The binder covers a surface of serine acetyltransferase from Eubacteriales that consists mostly of loops, with a short stretch of strand alongside. It offers hydrophobic side chains, exposed backbone, and polar and charged groups.

The target sequence is: MLEINMDHFRLFGNEKIAIRSFKDYRFLYMYCWRKIKAGSRMTLLYKVILKNLRRHYHIEIPYTVEIGEGFSMDHAYDITINSKAIIGKNVTMYKGSTIGCDAKGVPVLGDLVYVGLNATIVGGVRIGNNVLIAANSFVNFNVPSNSVVLGNPGQIHFKENSTKGYLLNIVR

The starting minibinder, 82 residues long, is: MEYLSLAKSGEKDGKIVVEVTPPTDLRVFKPLAISREEYKRLVAEAKRKLEETGADETVIEYDGKEYIVEKQDVELASQFLQ

The two are predicted to dock like this:
């Protein structure tokens, strides 16, 4: 599947999946996750693997989430995504980050979004393209493309190429 | 009717770039360059309409087309203009 190869590229800088690639649990997680979502014959095996990874790393990403190609997790630990979230291409979530719901809905993220350490995005909000959500930031409002969000409550700052240096190995 | 985010997402050739999002795909952010003069006028009009109705959104016309404009985006745009 092209999505798995793009996820691999985001982590390793190439699309060539090797046996050693699966020693990186971030790739193992996304590989299994995408296989389950696609309805693999080996779904039960992949679910056992993901259950073990969830117990060790507390990664909670339901299979109903829509995630574009080239998704990666940095220091993948304690990452939570609501089941109805929609996430674009080339998104990275850092440890402790959350994409959650509120009474008004769930977030929709565009492409090239970096969700920093312990950052929280909640509610029926739209996050544009090329957006850096800084560490410990709280976002319950729309964020335009080409932004940096800082603080709790979050404050929006315009910045072209805001994710440069944070998103590595961007897939086209 | 599409959403017009009046919150600035860029600048091009002295114009303010804002974004249009179709209701059928909320991940789409289409750039729209607006002159600084028209941008100020649209923000002022939207702010006025929102204050009059007390609603969280209003409708604004630009270049012959109607758009939904949300209160939070108008507030961000107003801060940028100050």
């Amino acid at each position: 599947m092209l999505e798995i190869n793009m996820d691999h590229f985001r982590l390793f800088g190439n699309e060539k999946i090797a046996i050693r690639s699966f020693k990186d649990y971030r790739f193992l997680y996304m590989y299994c996750w995408r296989k389950i979502k696609a309805g693999s014959r080996m779904t039960l095996l992949y679910k056992v693997i993901l259950k073990n990874l969830r117990r060790h790393y507390h990664i909670e990403i339901p299979y109903t989430v829509e995630i574009g190609e080239g998704f990666s997790m940095d220091h993948a630990y304690d990452i939570t995504i609501n089941s109805k979230a929609i996430i674009g291409k080339n998104v990275t979530m850092y440890k402790g980050s959350t994409i959650g719901c509120d009474a008004k809905g769930v977030p929709v993220l565009g492409d090239l979004v970096y969700v920093g350490l312990n950052a929280t995005i909640v509610g029926g909000v739209r996050i544009g393209n090329n957006v850096l959500i800084a560490a410990n930031s709280f976002v319950n409002f729309n964020v335009p493309s080409n932004s940096v969000v800082l603080g709790n409550p979050g404050q929006i700052h315009f910045k072209e190429n805001s994710t440069k240096g944070y998103l590595l190995n961007i897939v086209r | 009717m599409e959403y017009l985010s009046l919150a600035k997402s860029g600048e091009k050739d002295g114009k303010i770039v804002v974004e249009v999002t179709p209701p059928t795909d909320l991940r789409v952010f289409k750039p729209l360059a607006i002159s600084r003069e028209e941008y100020k006028r649209l923000v002022a009009e939207a702010k006025r309409k929102l204050e009059e109705t007390g609603a969280d959104e209003t409708v604004i016309e630009y270049d012959g087309k109607e758009y939904i404009v949300e209160k939070q985006d108008v507030e961000l745009a107003s801060q940028f203009l100050q």

Every structure here is computed, as is every verdict on whether binding rises, falls or holds; nothing is measured. Each design edits the parent sequence, meaning the best binder so far, and is compared with it.

Q: E19, on the binder's second strand, packs and hydrogen-bonds against the target's S145. L76, on its second helix, rests on the target's I156. Say whether E to D at position 19, with L to S at position 76, raises predicted binding.

A: It doesn't; it lowers it. D19 keeps the hydrogen bonds but not the packing, S76 leaves I156, and several loop contacts shift. Losing a hydrophobic contact may be the cost, though the edits are not separated here.

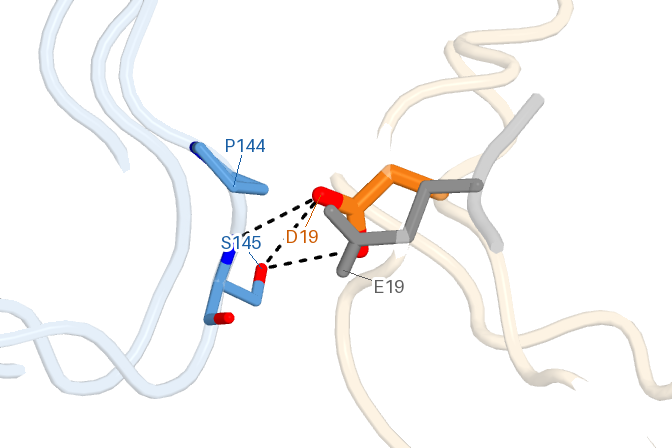
E to D at position 19 beside the target's P144 and S145, with the old side chain gray, the new one orange and target residues blue. These views use one predicted model apiece and draw its polar contacts as dashes; the text goes by what most predictions agree on, which may be fewer bonds.

Q: The binder's A55, in a loop, has no steady target contact, while L76 meets the target's I156. Does A to S at position 55, with L to S at position 76, strengthen binding?

A: No, predicted binding gets weaker. Neither serine holds the target, although the binder's D73 gains a hydrogen bond to the target's N142. Both weakened designs share S76, which suggests that I156 prefers a hydrophobic partner.

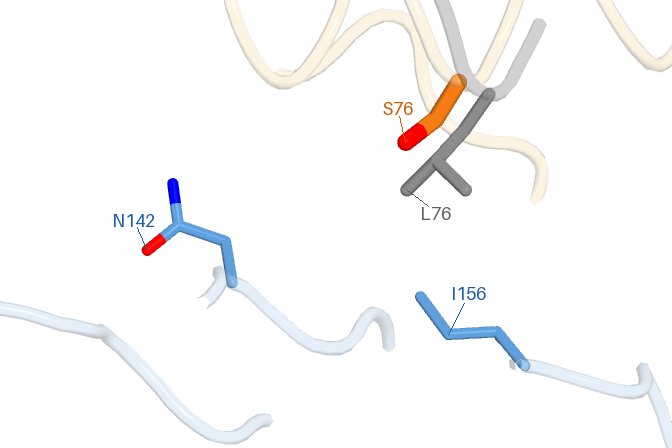
L to S at position 76, with the target's N142 and I156.

Q: The binder's F29, in a loop, lies against the target's R126, I127 and G128. Would F to S at position 29 make the binder better?

A: Probably not; it looks far worse, and the model cannot place the binder reliably. Serine is presumably too small to replace a ring spread across that target loop.

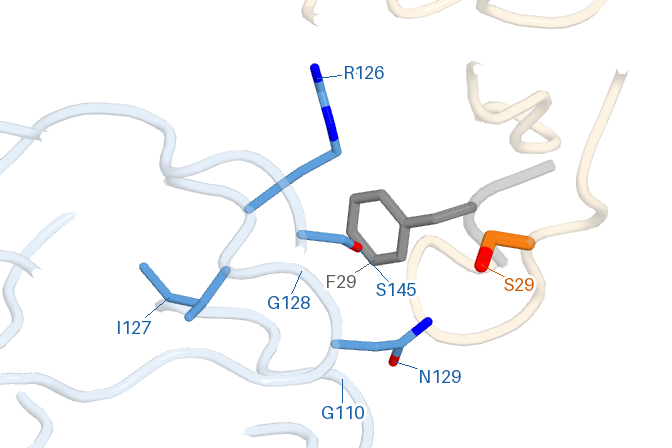
F to S at position 29, with the target's G110, R126 to N129 and S145.

Q: Neither the binder's S5, in a loop, nor Q79, on the second helix, steadily touches the target. Say whether S to H at position 5, with Q to K at position 79, raises predicted binding.

A: It doesn't; it lowers it sharply, leaving the binding arrangement uncertain. The old contacts offer no explanation, and neither edit can be blamed alone.

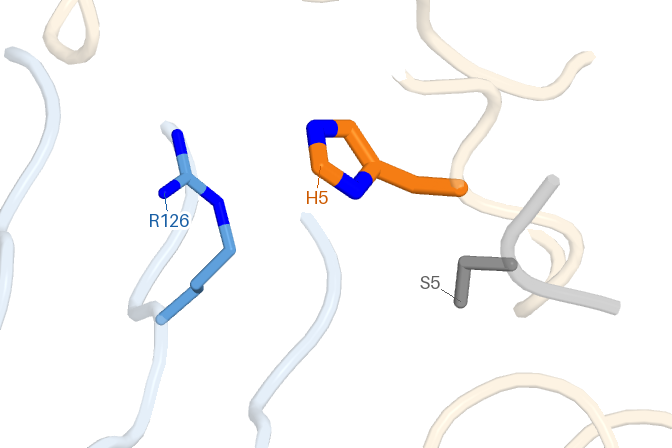
S to H at position 5, with the target's R126.

Q: The binder's G54 sits in a loop away from the target. Does G to K at position 54 strengthen binding?

A: No, predicted binding stays about the same. K54 makes no steady contact either and probably just faces solvent. The edit is not kept.

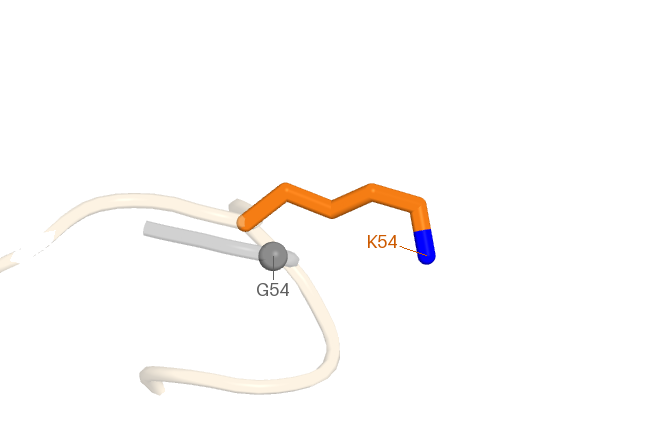
G to K at position 54, with no target residue near enough to draw.

Q: Y3, in the binder's opening loop, only grazes the target's R126. Would Y to E at position 3 make the binder better?

A: Probably not; it looks worse, and no dependable placement emerges. An acid near arginine sounds attractive, but the tyrosine may help support the binder's own structure. Its faint target contact explains little.

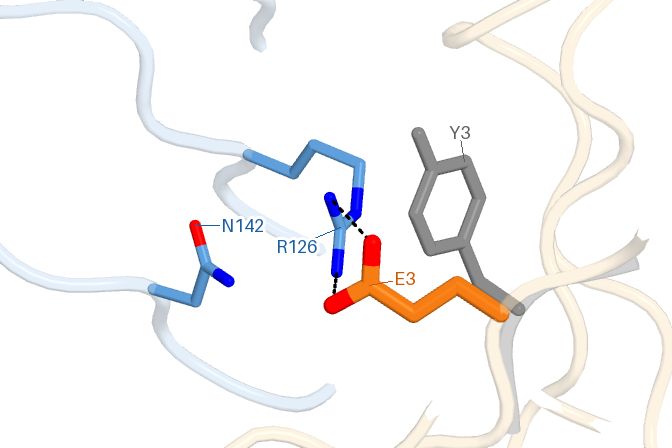
Y to E at position 3, with the target's R126 and N142.

Q: On the binder's first strand, S9 packs against the target's S145 and makes a backbone hydrogen bond to N146, while E11 brushes the target's E160. Say whether S to A at position 9, with E to L at position 11, raises predicted binding.

A: It doesn't; it lowers it greatly, and the binder's position becomes uncertain. Losing the serine hydroxyl might matter, but so might the new leucine.

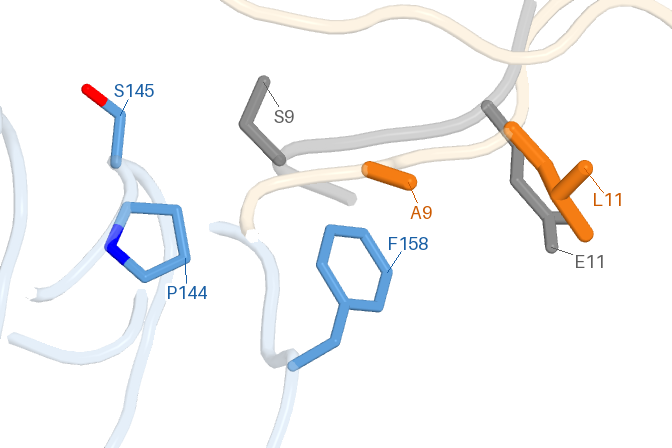
S to A at position 9 and E to L at position 11, laid onto the parent's pose beside the target's P144, S145 and F158.

Q: The binder's E19 packs and hydrogen-bonds against the target's S145, and Q79 has no steady partner. Does E to D at position 19, with Q to K at position 79, strengthen binding?

A: Yes, it strengthens predicted binding, and both edits enter the parent sequence. D19 keeps the hydrogen bonds, while K79 stays free of the target. The binder's R27 gains the target's I87, and F29 gains G110 and a backbone hydrogen bond to N129. Contacts from the binder's K8 to F158, L26 to R126 and R27 to V108 disappear.

The shorter acid may let the binder settle differently, but neither edit is tested alone. Their success together does cast suspicion on their earlier companions, S76 and H5.

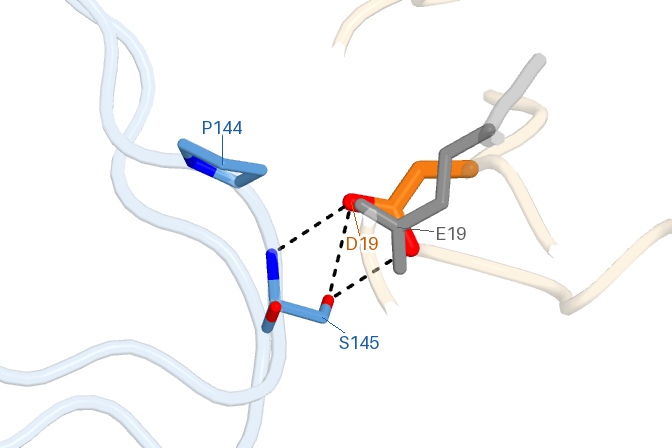
E to D at position 19, with the target's P144 and S145.

Q: The binder's S9 still meets the target's S145 and bonds through its backbone to N146. Would S to T at position 9 make the binder better?

A: Probably not; it looks far worse. T9 keeps the same contacts, so they do not explain the drop. The extra methyl group may crowd a snug site.

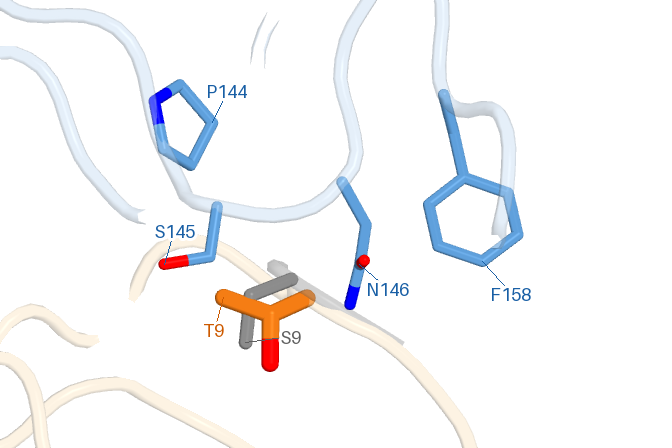
S to T at position 9, with the target's P144, S145, N146 and F158.

Q: Take the same binder serine, set against the target's S145 and N146. Say whether S to M at position 9 raises predicted binding.

A: It doesn't; it lowers it steeply, again with the contacts preserved. Taken with threonine and, less cleanly, alanine, this suggests that the site favors both serine's small size and its hydroxyl.

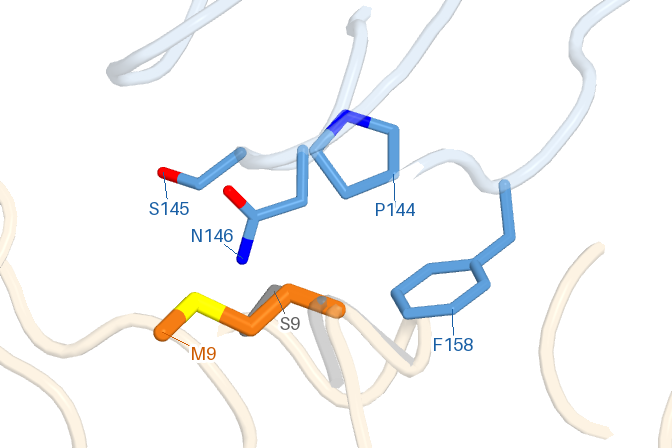
S to M at position 9, with the target's P144, S145, N146 and F158.

Q: The binder's F29 now covers the target's G110 and R126 through N129. E70, on the fifth strand, forms a salt bridge with the target's R126 and a hydrogen bond with N142. Does F to M at position 29, with E to D at position 70, strengthen binding?

A: No, predicted binding gets much weaker. M29 retains only G128 and N129, including the backbone bond. D70 holds N142 but loses the salt bridge, probably because it is shorter. Either loss could be responsible.

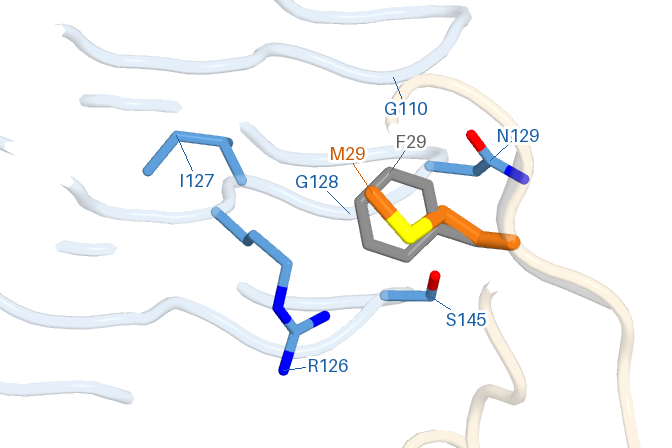
F to M at position 29, with the target's G110, R126 to N129 and S145.

Q: F29 spans that same patch, while the binder's Q72, on the second helix, packs on the target's F141 and N142 and hydrogen-bonds to the N142 backbone. Would F to L at position 29, with Q to H at position 72, make the binder better?

A: Probably not; it looks far worse. L29 reaches only G128 and N129, without the backbone bond, and H72 keeps only F141. The binder's K8 regains the target's F158, while R27 loses I87. Leucine seems a poor substitute for a flat ring, though histidine may share the blame.

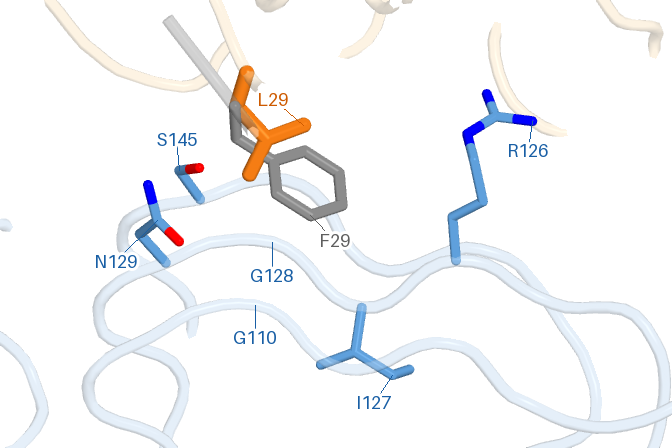
F to L at position 29, with the target's G110, R126 to N129 and S145.

Q: On the binder's first strand, G10 skims the target's F158, and E11 now has no steady contact. Say whether G to Y at position 10, with E to H at position 11, raises predicted binding.

A: It doesn't; it lowers it substantially. Y10 still only skims F158, and H11 finds no partner. The neighboring S9 trades its backbone bond to the target's N146 for a hydrogen bond to the S145 backbone, hinting that the strand has shifted.

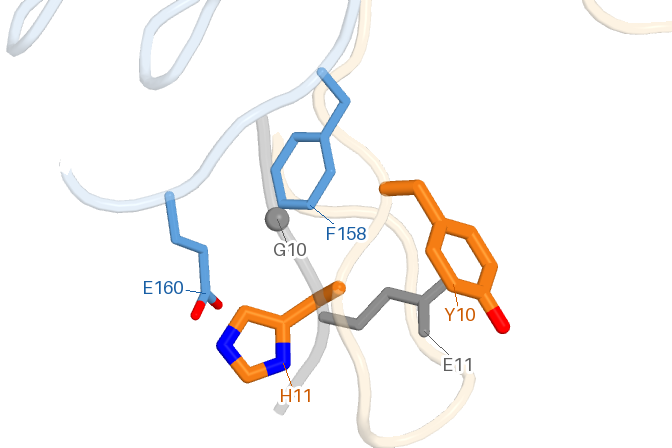
G to Y at position 10 and E to H at position 11, with the target's F158 and E160.

Q: The binder's L26, in the loop leading to F29, rests on the target's V108. Does L to P at position 26 strengthen binding?

A: Yes, it strengthens predicted binding, and the edit joins the parent sequence. P26 touches the same valine, so new contacts do not account for the gain. Proline restricts the backbone and may hold this loop in a shape that suits the target.

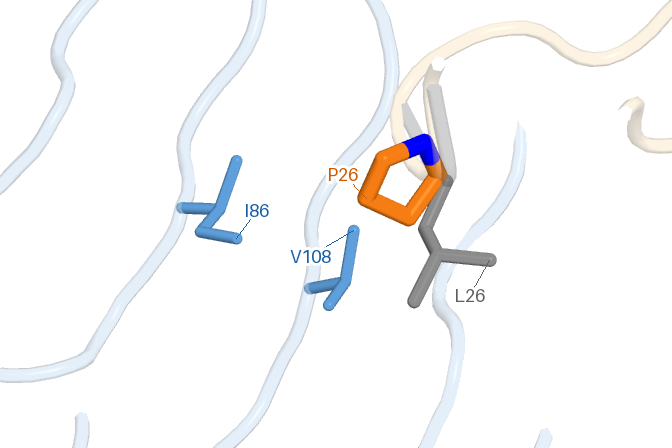
L to P at position 26, with the target's I86 and V108.

Q: The binder's K8, in a loop, now makes only glancing contact with the target's P144. Would K to V at position 8 make the binder better?

A: Probably not; it looks unchanged, and the edit is dropped. V8 is just as marginal, so this side chain probably contributes little. Elsewhere, the binder's Y3 gains packing on the target's R126, and D73 loses packing on N142.

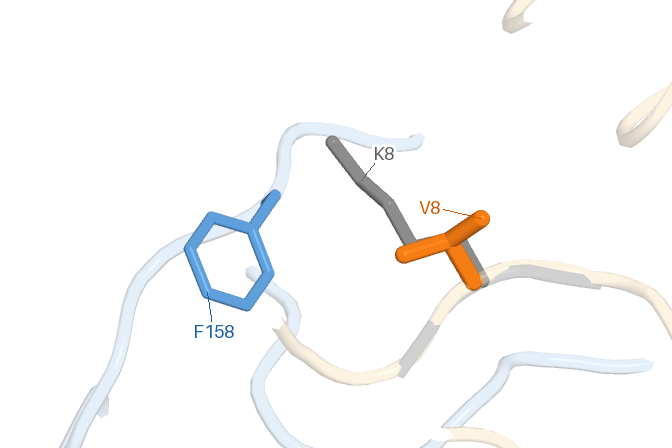
K to V at position 8, with the target's F158.

Q: The binder's F29 lies across the target's G110 and R126 through N129, with a backbone bond to N129. Say whether F to K at position 29 raises predicted binding.

A: It doesn't; it lowers it drastically. K29 touches only G128 and N129 and loses the bond. Its charge may clash with R126, but the simplest reading across serine, methionine, leucine and lysine is that none matches the ring's broad coverage.

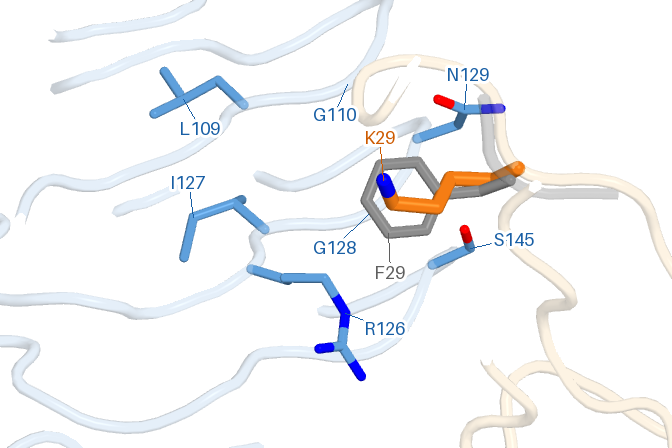
F to K at position 29, with the target's L109, G110, R126 to N129 and S145.

Q: The binder's E70 links the target's R126 and N142. Does E to T at position 70 strengthen binding?

A: No, predicted binding gets much weaker. T70 holds neither partner. Together with the earlier aspartate, this suggests that bridging them takes both negative charge and glutamate's reach.

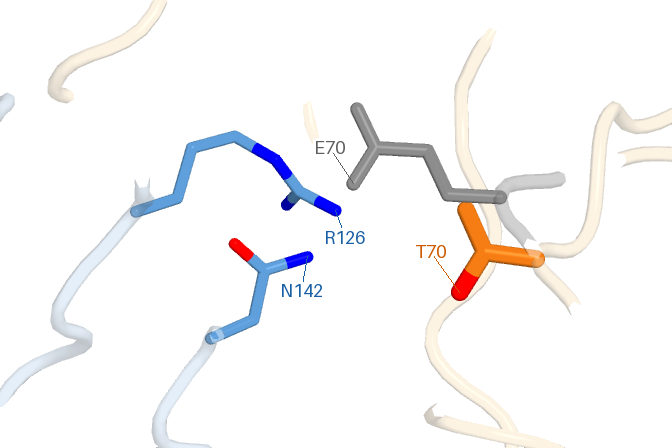
E to T at position 70, with the target's R126 and N142.

Q: The binder's T21, in a loop, lightly touches the target's R126. Would T to E at position 21 make the binder better?

A: Probably not; it looks far worse. Yet E21 packs against R126 and forms a salt bridge with it, while the binder's Y3 gains contact with R126 and D73 loses packing on N142. The contacts do not readily explain the drop. Another acid near an arginine already paired with E70 may cost more in repulsion and lost hydration than it returns.

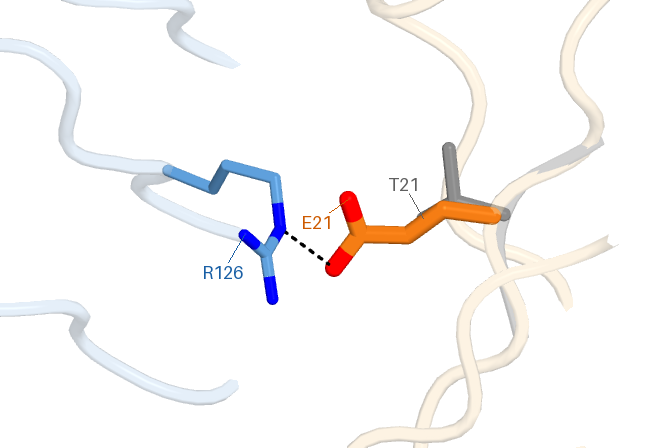
T to E at position 21, with the target's R126.

The best design carries E to D at position 19, L to P at position 26 and Q to K at position 79. It is predicted to bind far better than the start, with a confidently modelled interface.

Its sequence is: MEYLSLAKSGEKDGKIVVDVTPPTDPRVFKPLAISREEYKRLVAEAKRKLEETGADETVIEYDGKEYIVEKQDVELASKFLQ

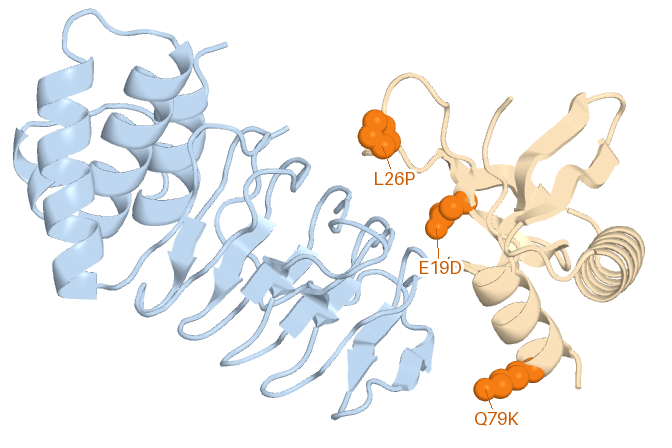
The final complex, with the target pale blue, the binder pale orange and the side chains that differ from the start as orange spheres.

For this target, the predictions favor a broad aromatic ring at binder position 29, over the target's G110 and R126 through N129. They favor glutamate at position 70, bridging the target's R126 and N142, and serine at position 9, against S145 and N146. Proline at position 26 suits the contact with the target's V108.

With less certainty, because these edits come in pairs, they favor aspartate at binder position 19 for the target's S145, glutamine at 72 for the N142 backbone and a hydrophobic side chain at 76 for I156. The binder's A7 on P144, R27 on I86 through G88, and D73 on R126 and N142 complete the modelled interface but are never varied.

The predictions argue against replacing the binder's F29 with a nonaromatic residue, shortening E70, enlarging S9, remodelling the strand beside it, or adding acids at positions 3 and 21 merely because the target's R126 is close.